# Designing a minibinder for a histidine phosphatase family protein

Our target is a histidine phosphatase family protein from the Parcubacteria group.

Target sequence: MSAIKKLFIMRHAESLEDIDKTAYERIADEDMPLTDFGKEQAVRFGQQFANEIGRSENLRVLLSPSKRVLETAQLVVSGVPKRVRWSLITDNLISKQNWGDVTVHNRAEIEKERYRIGVLRYHFPGGESGSEMLFRFDLFAKKLEQEITGGVVENFLVITHGFEFRVLLKSLLGWTEEYFESLAHPLHCEMKRVAYDNDSFLLLDEIRIYDQSGNPNFVQRQKNS

Starting binder: MKRKLTKEESEELKKQFDDFLEAYSNGEVSIEEYSDFEEKMDNLVFKYEFDDELFEKDDYLFG

Predicted complex (target, then binder):
């Protein structure tokens, strides 16, 4: 009997920079810790995530190489049944977009310009362009496909950041830039289930989008949009 | 172009933000309440242009 392969895409829990942007003046982005509330979120998620594993005995966790992502992952796996062999593996391909010269003082203006130009086209001064980011996420999606189809690991959990969560889904599901721009930002610890079937990835969950009125809507999307 | 919130809308929403932040700082917010507020704010930030002087702190909730 073949084991069902499960892929989960997740945003990390609440971290210090989410509630205090001045933290960037004291702490490098990669070293930002979870808040106490964020730790509570991650523990709760881990308890719920254990149900998604079912009887499976293997879990590979793929991480953006940030402290907040690692802390989220560690708390999540603490809730996984002890029979499950898990690994935590960092991968720079899913790291946070490099924001370059952004500071607490120029962030608002940079964000305004970024949304005006388009978040997938904007090039952070001193940082990474949207094209560079899309390229490395497409590479990661290919790598992940090879791991899912070519190995024995039954469960894959990918933990990254809010914007990057949406970029990864775009890469896996073949979404257009236009559709991507309609996606709502994921909540902390939000998770999406993705199947691999018939040589493609399929989203198993609803995803929030915005309509022209700004009202939240939910649609399940496939790769054809 | 997003519609800018009126002064009255901004003041009412700011009160809601401050009440939430006070409850949060006092440990009085459940995970469910946090997620509901986070979703509400995400929808509002998408739909409206916020007053930067009033809401700069709250922009961080969408990291």
């Amino acid at each position: 009997m073949s084991a069902i392969k499960k892929l989960f895409i997740m945003r990390h829990a609440e971290s210090l920079e989410d509630i205090d942007k001045t933290a960037y003046e004291r702490i490098a982005d990669e070293d930002m810790p979870l808040t106490d509330f964020g730790k509570e979120q991650a523990v709760r998620f881990g308890q719920q995530f254990a149900n998604e594993i079912g009887r499976s005995e293997n879990l590979r966790v793929l991480l953006s190489p940030s402290k907040r992502v690692l802390e989220t992952a560690q708390l999540v796996v603490s809730g996984v049944p002890k029979r499950v062999r898990w690994s935590l593996i960092t991968d720079n391909l899913i790291s946070k977009q490099n924001w370059g010269d952004v500071t607490v003082h120029n962030r608002a203006e940079i964000e305004k310009e970024r949304y005006r130009i388009g978040v997938l086209r904007y090039h952070f001064p001193g940082g990474e362009s949207g094209s560079e980011m899309l390229f490395r996420f497409d590479l990661f999606a290919k790598k992940l496909e090879q791991e899912i189809t070519g190995g024995v690991v039954e469960n894959f959990l990918v933990i990254t950041h809010g914007f990057e969560f949406r970029v990864l889904l775009k890469s896996l599901l073949g979404w257009t830039e236009e559709y991507f721009e309609s996606l709502a930002h994921p909540l902390h610890c939000e998770m999406k289930r993705v199947a691999y079937d018939n040589d493609s990835f399929l989203l198993l969950d609803e995803i929030r989008i915005y309509d022209q009125s700004g009202n939240p809507n939910f649609v399940q999307r496939q790769k054809n949009s | 172009m997003k519609r800018k919130l009126t002064k009255e809308e901004s003041e009412e929403l700011k009160k809601q933000f401050d009440d939430f932040l006070e409850a949060y700082s006092n440990g009085e917010v459940s995970i469910e309440e946090y997620s509901d507020f986070e979703e509400k704010m995400d929808n509002l930030v998408f739909k409206y242009e916020f007053d930067d002087e009033l809401f700069e702190k709250d922009d961080y909730l969408f990291g």

Every structure and binding outcome here is a computational estimate, and none has been measured.

## The first and second helices

We begin with three binder substitutions, Y24H, E38T and D42S, and the variant is predicted to bind far more weakly than the start. Beforehand, Y24 contacts target E14 and F37, E38 forms a salt bridge with target R11, and D42 hydrogen bonds to target H185 and Y210. Afterwards the binder cannot be placed reliably, and we can't say which change is responsible. The start remains the current lead.

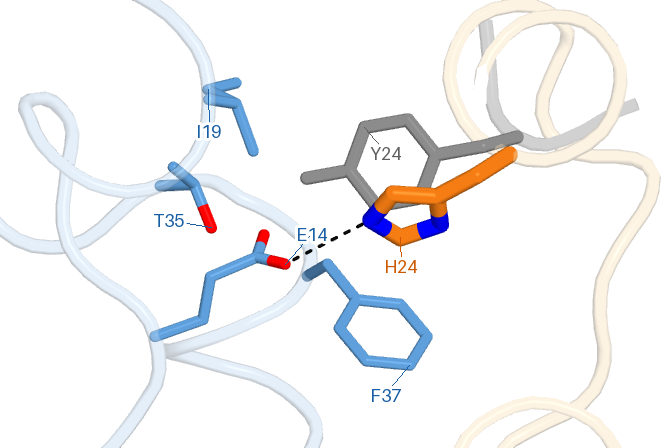
Y24H is shown near target E14 and F37, with the old side chain gray, the new one orange and target residues blue. Throughout, dashed lines are the polar contacts of just the one model drawn; some don't hold up in repeat predictions, and the text doesn't count them.

Round two tries F46V, and predicted binding is much weaker. The binder's phenylalanine lies against target Y210, whereas the valine variant has no dependable pose. Valine is also hydrophobic, but it may be too short to reach that tyrosine.

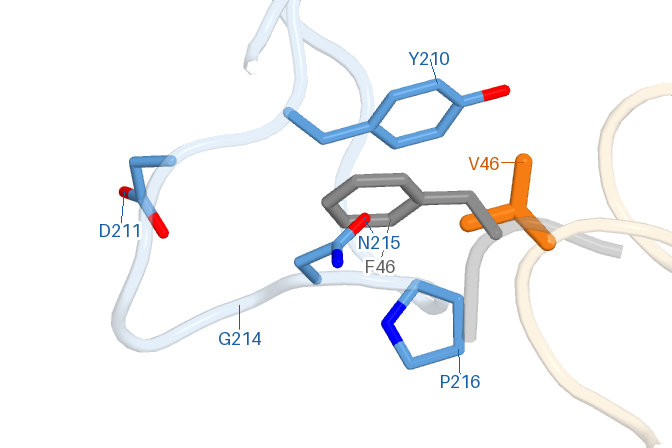
F46V is shown with target Y210, G214 and N215.

In round three, E38T alone is predicted to bind far more weakly. Besides pairing with target R11, the glutamate rests against target L187 and H188 and hydrogen bonds to both the backbone and side chain of H188. Threonine, shorter and uncharged, probably cannot sustain that network, and no convincing complex emerges. This substitution could account for round one by itself.

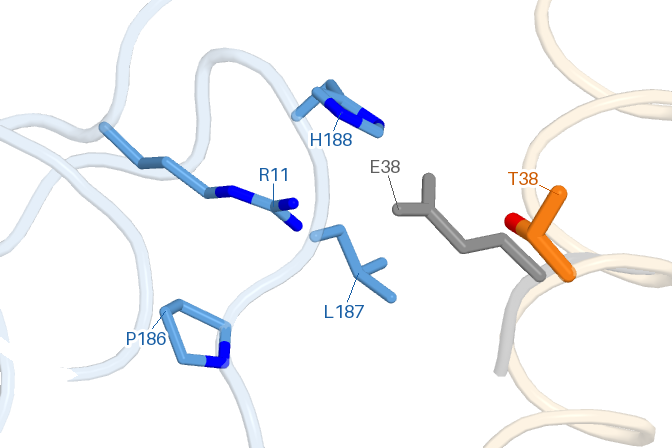
E38T is laid onto the earlier pose, beside target R11, L187 and H188.

Round four, I31L, brings a large loss in predicted binding. On the binder's second helix, I31 nestles among target F37, E40, Q41 and R44. With leucine, the binder's placement becomes uncertain. These side chains have the same size and differ in branching, which suggests that this patch is sensitive to shape.

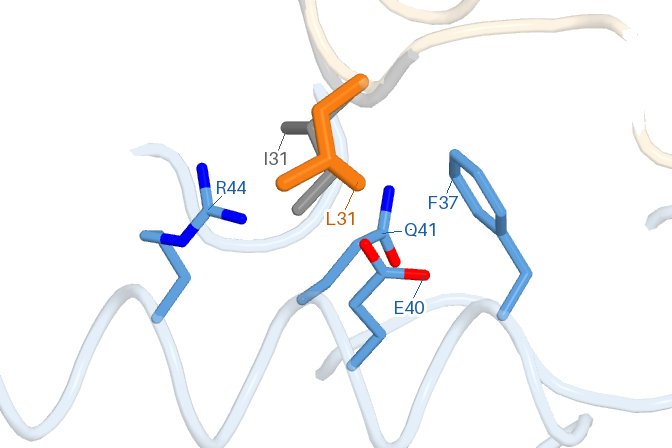
I31L is shown among target F37, E40, Q41 and R44.

Round five takes Y24H by itself, and it is predicted to bind more tightly, becoming the current lead. From the first helix, histidine keeps the hydrogen bond to target E14 and the contact with target F37, but no longer presses against E14. Perhaps the smaller polar ring fits more comfortably beside that glutamate, though the contacts don't establish why.

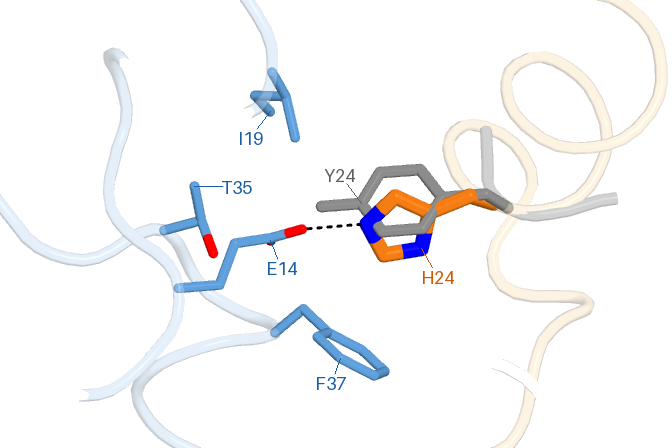
Y24H is shown with target E14, I19, T35 and F37.

## The C-terminus and the second helix

With G63P in round six, predicted binding is about the same, so we keep glycine. This terminal binder residue only grazes the target around R11, K96 and H185. Proline settles against H185, the pose moves, and binder D58 meets target K21. Notice that new contacts need not add up to a gain.

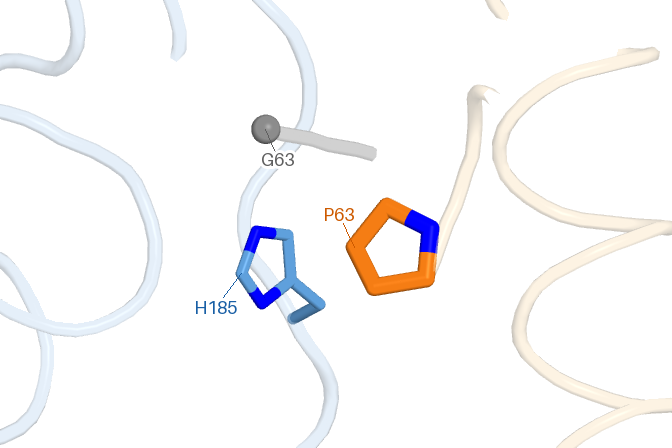
G63P is shown beside target H185, with the old binder laid onto the new pose.

Round seven's D42A is predicted to bind more weakly. In the current lead, the aspartate hydrogen bonds to the target's H185 backbone and Y210, and forms a salt bridge with target R208. Alanine merely brushes R208 and Y210, and the binder shifts. The likely cost is those polar bonds, which a methyl group cannot make.

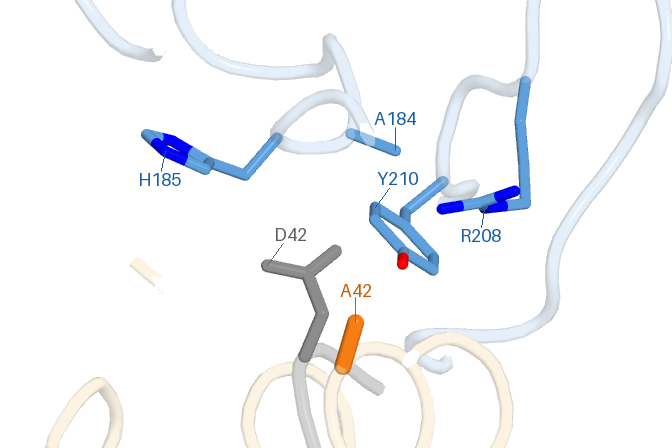
D42A is shown with target H185, R208 and Y210.

For round eight we have Y34L, and modelled binding is far weaker. The binder's tyrosine leans on target E14 and F37 and hydrogen bonds to E14. The leucine variant gives no trustworthy pose. It loses both the aromatic ring and the hydroxyl, and either could matter.

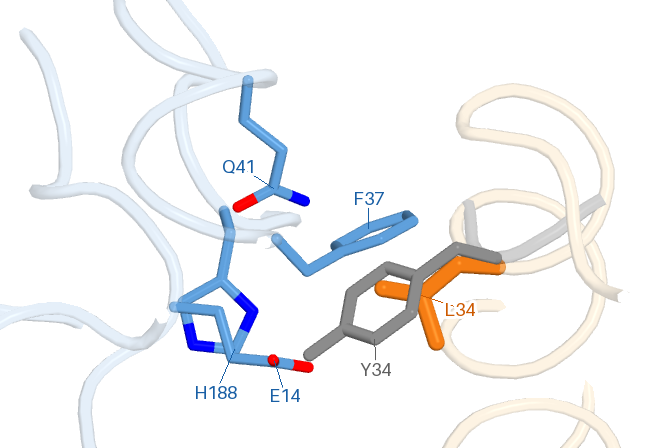
Y34L is shown with target E14, F37, Q41 and H188.

Round nine combines S30F, E38Y and G63L, and is predicted to bind much more weakly. We have no reliable new contacts to inspect, so consider the old ones. The binder's loop residues S30 and G63 only skim the target, while E38 holds target R11 and H188. Given round three, losing the glutamate is the main suspect.

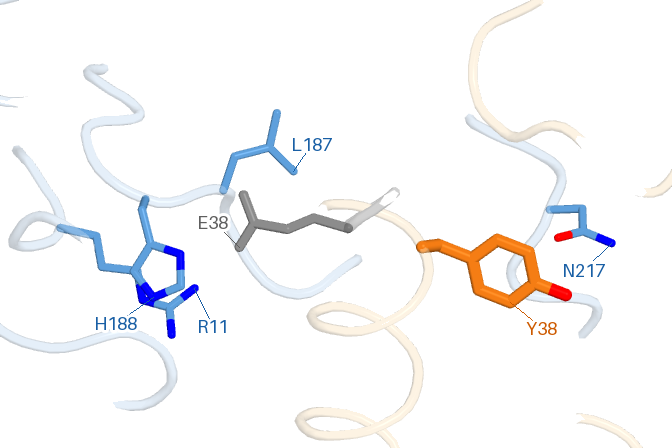
E38Y is shown near target R11, L187 and H188.

In round ten, E32M, F46L and G63A together weaken predicted binding sharply. They replace a salt bridge partner of target R44, a ring lying against target Y210 and G214, and the lightly engaged terminal glycine. The resulting pose is uncertain. F46L recalls round two, but we cannot separate the three effects.

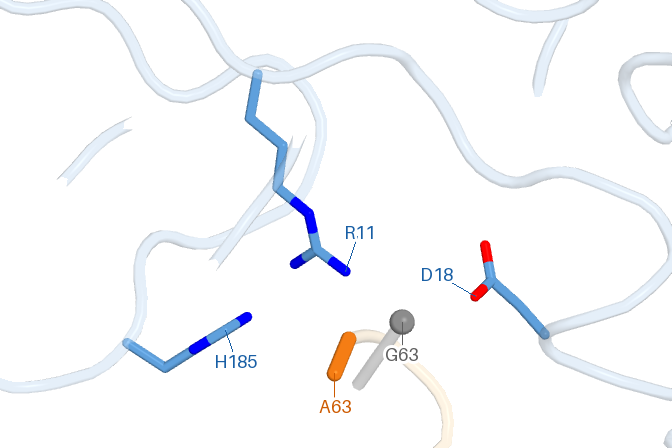
G63A is shown near target R11, D18 and H185.

Round eleven is E38W, predicted to bind far more weakly. Tryptophan offers plenty of surface for target L187, but no charge for target R11, and its bulk may be hard to accommodate. No well-defined interface replaces the glutamate's network.

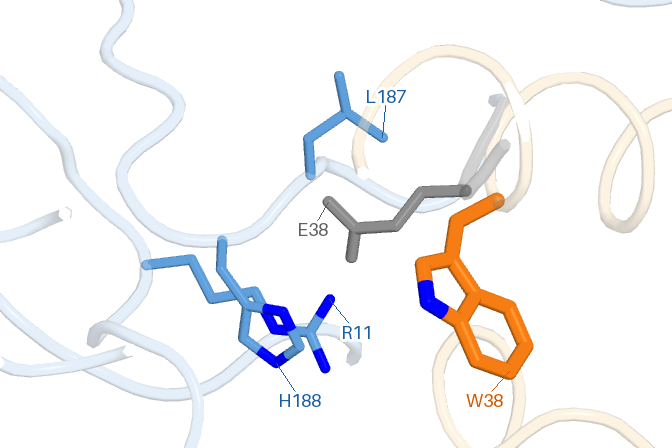
E38W is shown with target R11, L187 and H188.

E38F follows in round twelve, again with much weaker predicted binding. Phenylalanine can reproduce neither the salt bridge to target R11 nor the hydrogen bonds to target H188, and the binder finds no clear placement. Since small threonine also fares badly, missing chemistry seems a better explanation than bulk alone.

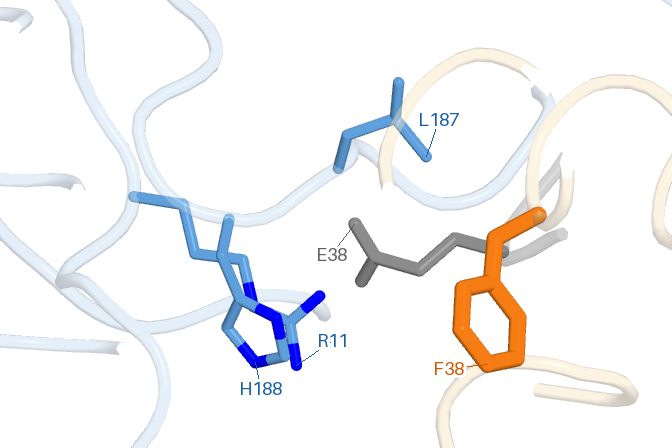
E38F is shown beside target R11, L187 and H188.

## The second and third helices

Round thirteen brings N43A, V45F and D59I, and the variant is predicted to bind more tightly. All three join Y24H in the current lead. Binder A43 keeps the asparagine's packing and backbone hydrogen bond with target Y210. F45 reaches target Y115, where valine had no lasting contact, while position 59 on the third helix has no steady partner before or after. The new aromatic contact is a plausible explanation, but no variant isolates it.

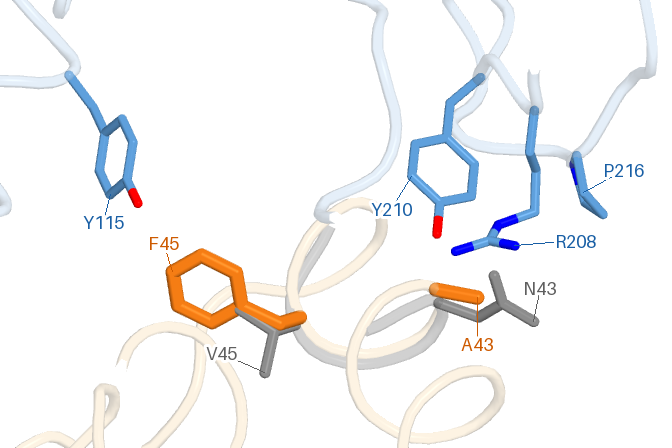
N43A and V45F are shown with target Y115, R208 and Y210.

In round fourteen, E38R makes predicted binding far weaker. Arginine scarcely reaches target L187 and H188, and the salt bridge to target R11 is gone. In the shifted pose, binder S35 and E39 meet L187, while binder D42 stops packing against target H185. Once more the carboxylate is missing, and repulsion from R11 may add to the cost.

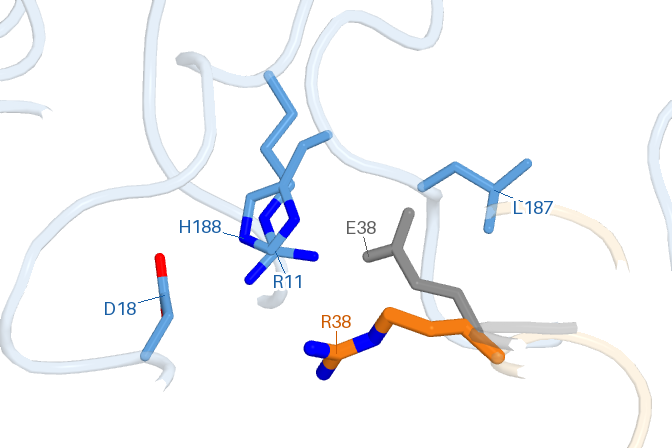
E38R is shown with target R11, D18, L187 and H188.

L61V, in round fifteen, leaves predicted binding essentially unchanged. This third-helix leucine has no persistent contact in the current lead, and valine only brushes target D18. There seems little to gain or lose, and leucine stays.

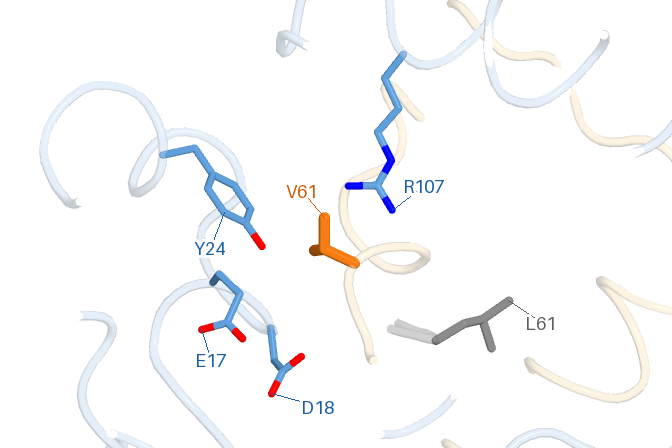
L61V is shown near target E17, D18 and R107, with the old binder laid onto the new pose.

Round sixteen reverses a charge with E32K, and is predicted to bind about as tightly as the current lead. The salt bridge to target R44 disappears and lysine finds no regular partner, while binder Y34 gains a hydrogen bond to target H188. That bond may compensate, or this salt bridge may simply contribute little. We keep E32.

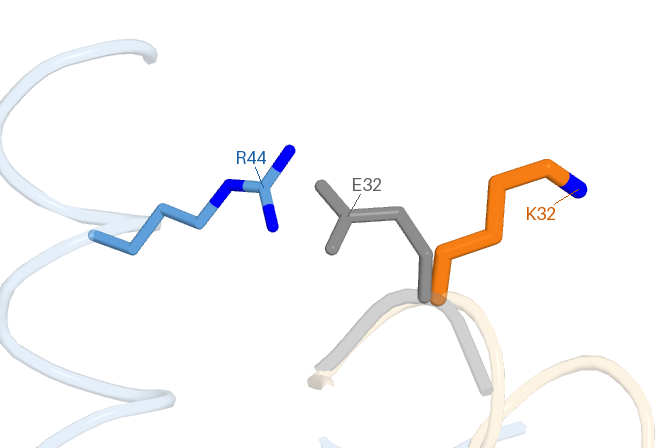
E32K is shown beside target R44.

Round seventeen groups D42Q, K57Y and L61Y, and the variant is predicted to bind more weakly. Both tyrosines find partners their predecessors lacked: Y57 meets target K21 and V104, and Y61 meets target D18. Binder Y34 also bonds to target H188. Glutamine, however, keeps its hold on target H185 while losing target Y210. That loss may outweigh the additions, which would fit D42A, though the effects are mixed together.

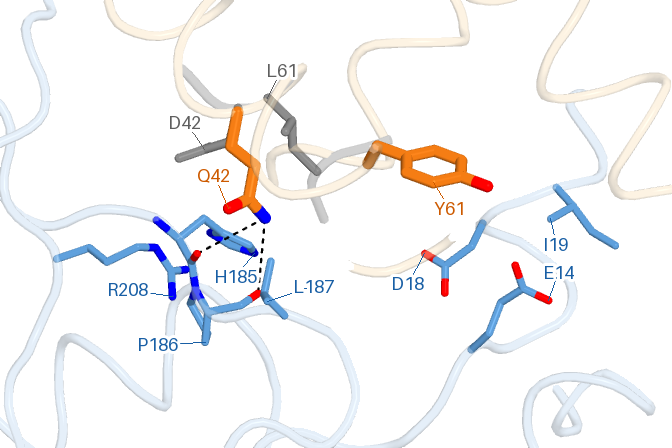
D42Q and L61Y are shown with target D18, I19, H185 and R208.

In round eighteen, D58V is predicted to bind more tightly and becomes the current lead. Neither aspartate nor valine makes steady contact with the target. Instead, binder F55, about a turn away on the third helix, now packs against target A108, E111 and K112. The effect may be indirect, with the helix sitting better once that negative charge is gone.

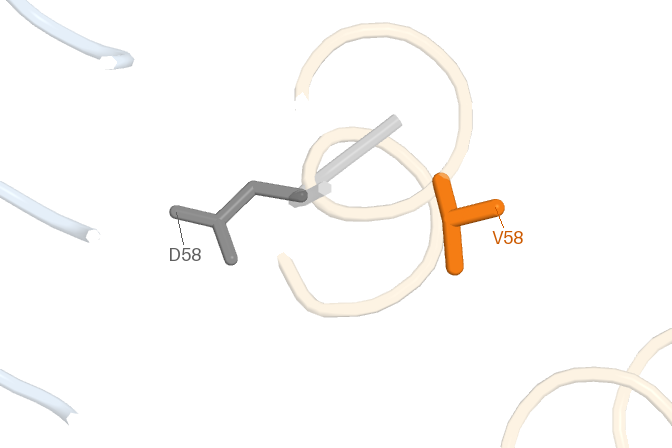
D58V is shown with the old binder laid onto the new pose and no target residue close enough to draw.

## The whole interface

The best design of the series carries Y24H, N43A, V45F, D58V and D59I. It is predicted to bind far more tightly than the start, and its interface is modelled with confidence.

Final binder: MKRKLTKEESEELKKQFDDFLEAHSNGEVSIEEYSDFEEKMDALFFKYEFDDELFEKVIYLFG

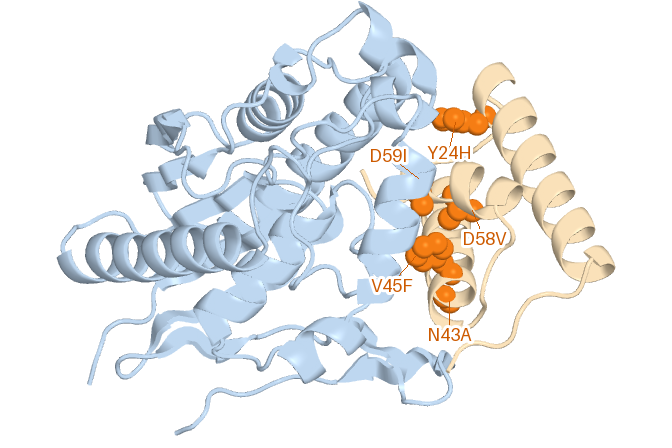
The final complex is shown with the target pale blue, the binder pale orange and side chains that differ from the start as orange spheres.

So what does this target want? Along the binder's second helix, the predictions favor glutamate at 38, facing target R11 and H188, and aspartate at 42, spanning target H185 and Y210. Around those acids, they favor isoleucine at 31 against target F37, tyrosine at 34 bonded to target E14, and phenylalanine at 46 against target Y210. On the first helix, histidine is preferred to tyrosine at 24.

They also favor binder A43, F45 and I59 as a set, along with valine at 58. In the final model, binder F45, F55 and I59 give hydrophobic cover to the target's helical stretch from R107 to Y115. Binder positions 32, 61 and 63 each tolerate the one substitution tried alone.

What the predictions discourage is replacing the acid at 38, whether with a small, aromatic or positive side chain, or trimming 42 to alanine. They also warn against trading the rings at 34 and 46 for smaller aliphatic groups, and against even the modest change to leucine at 31.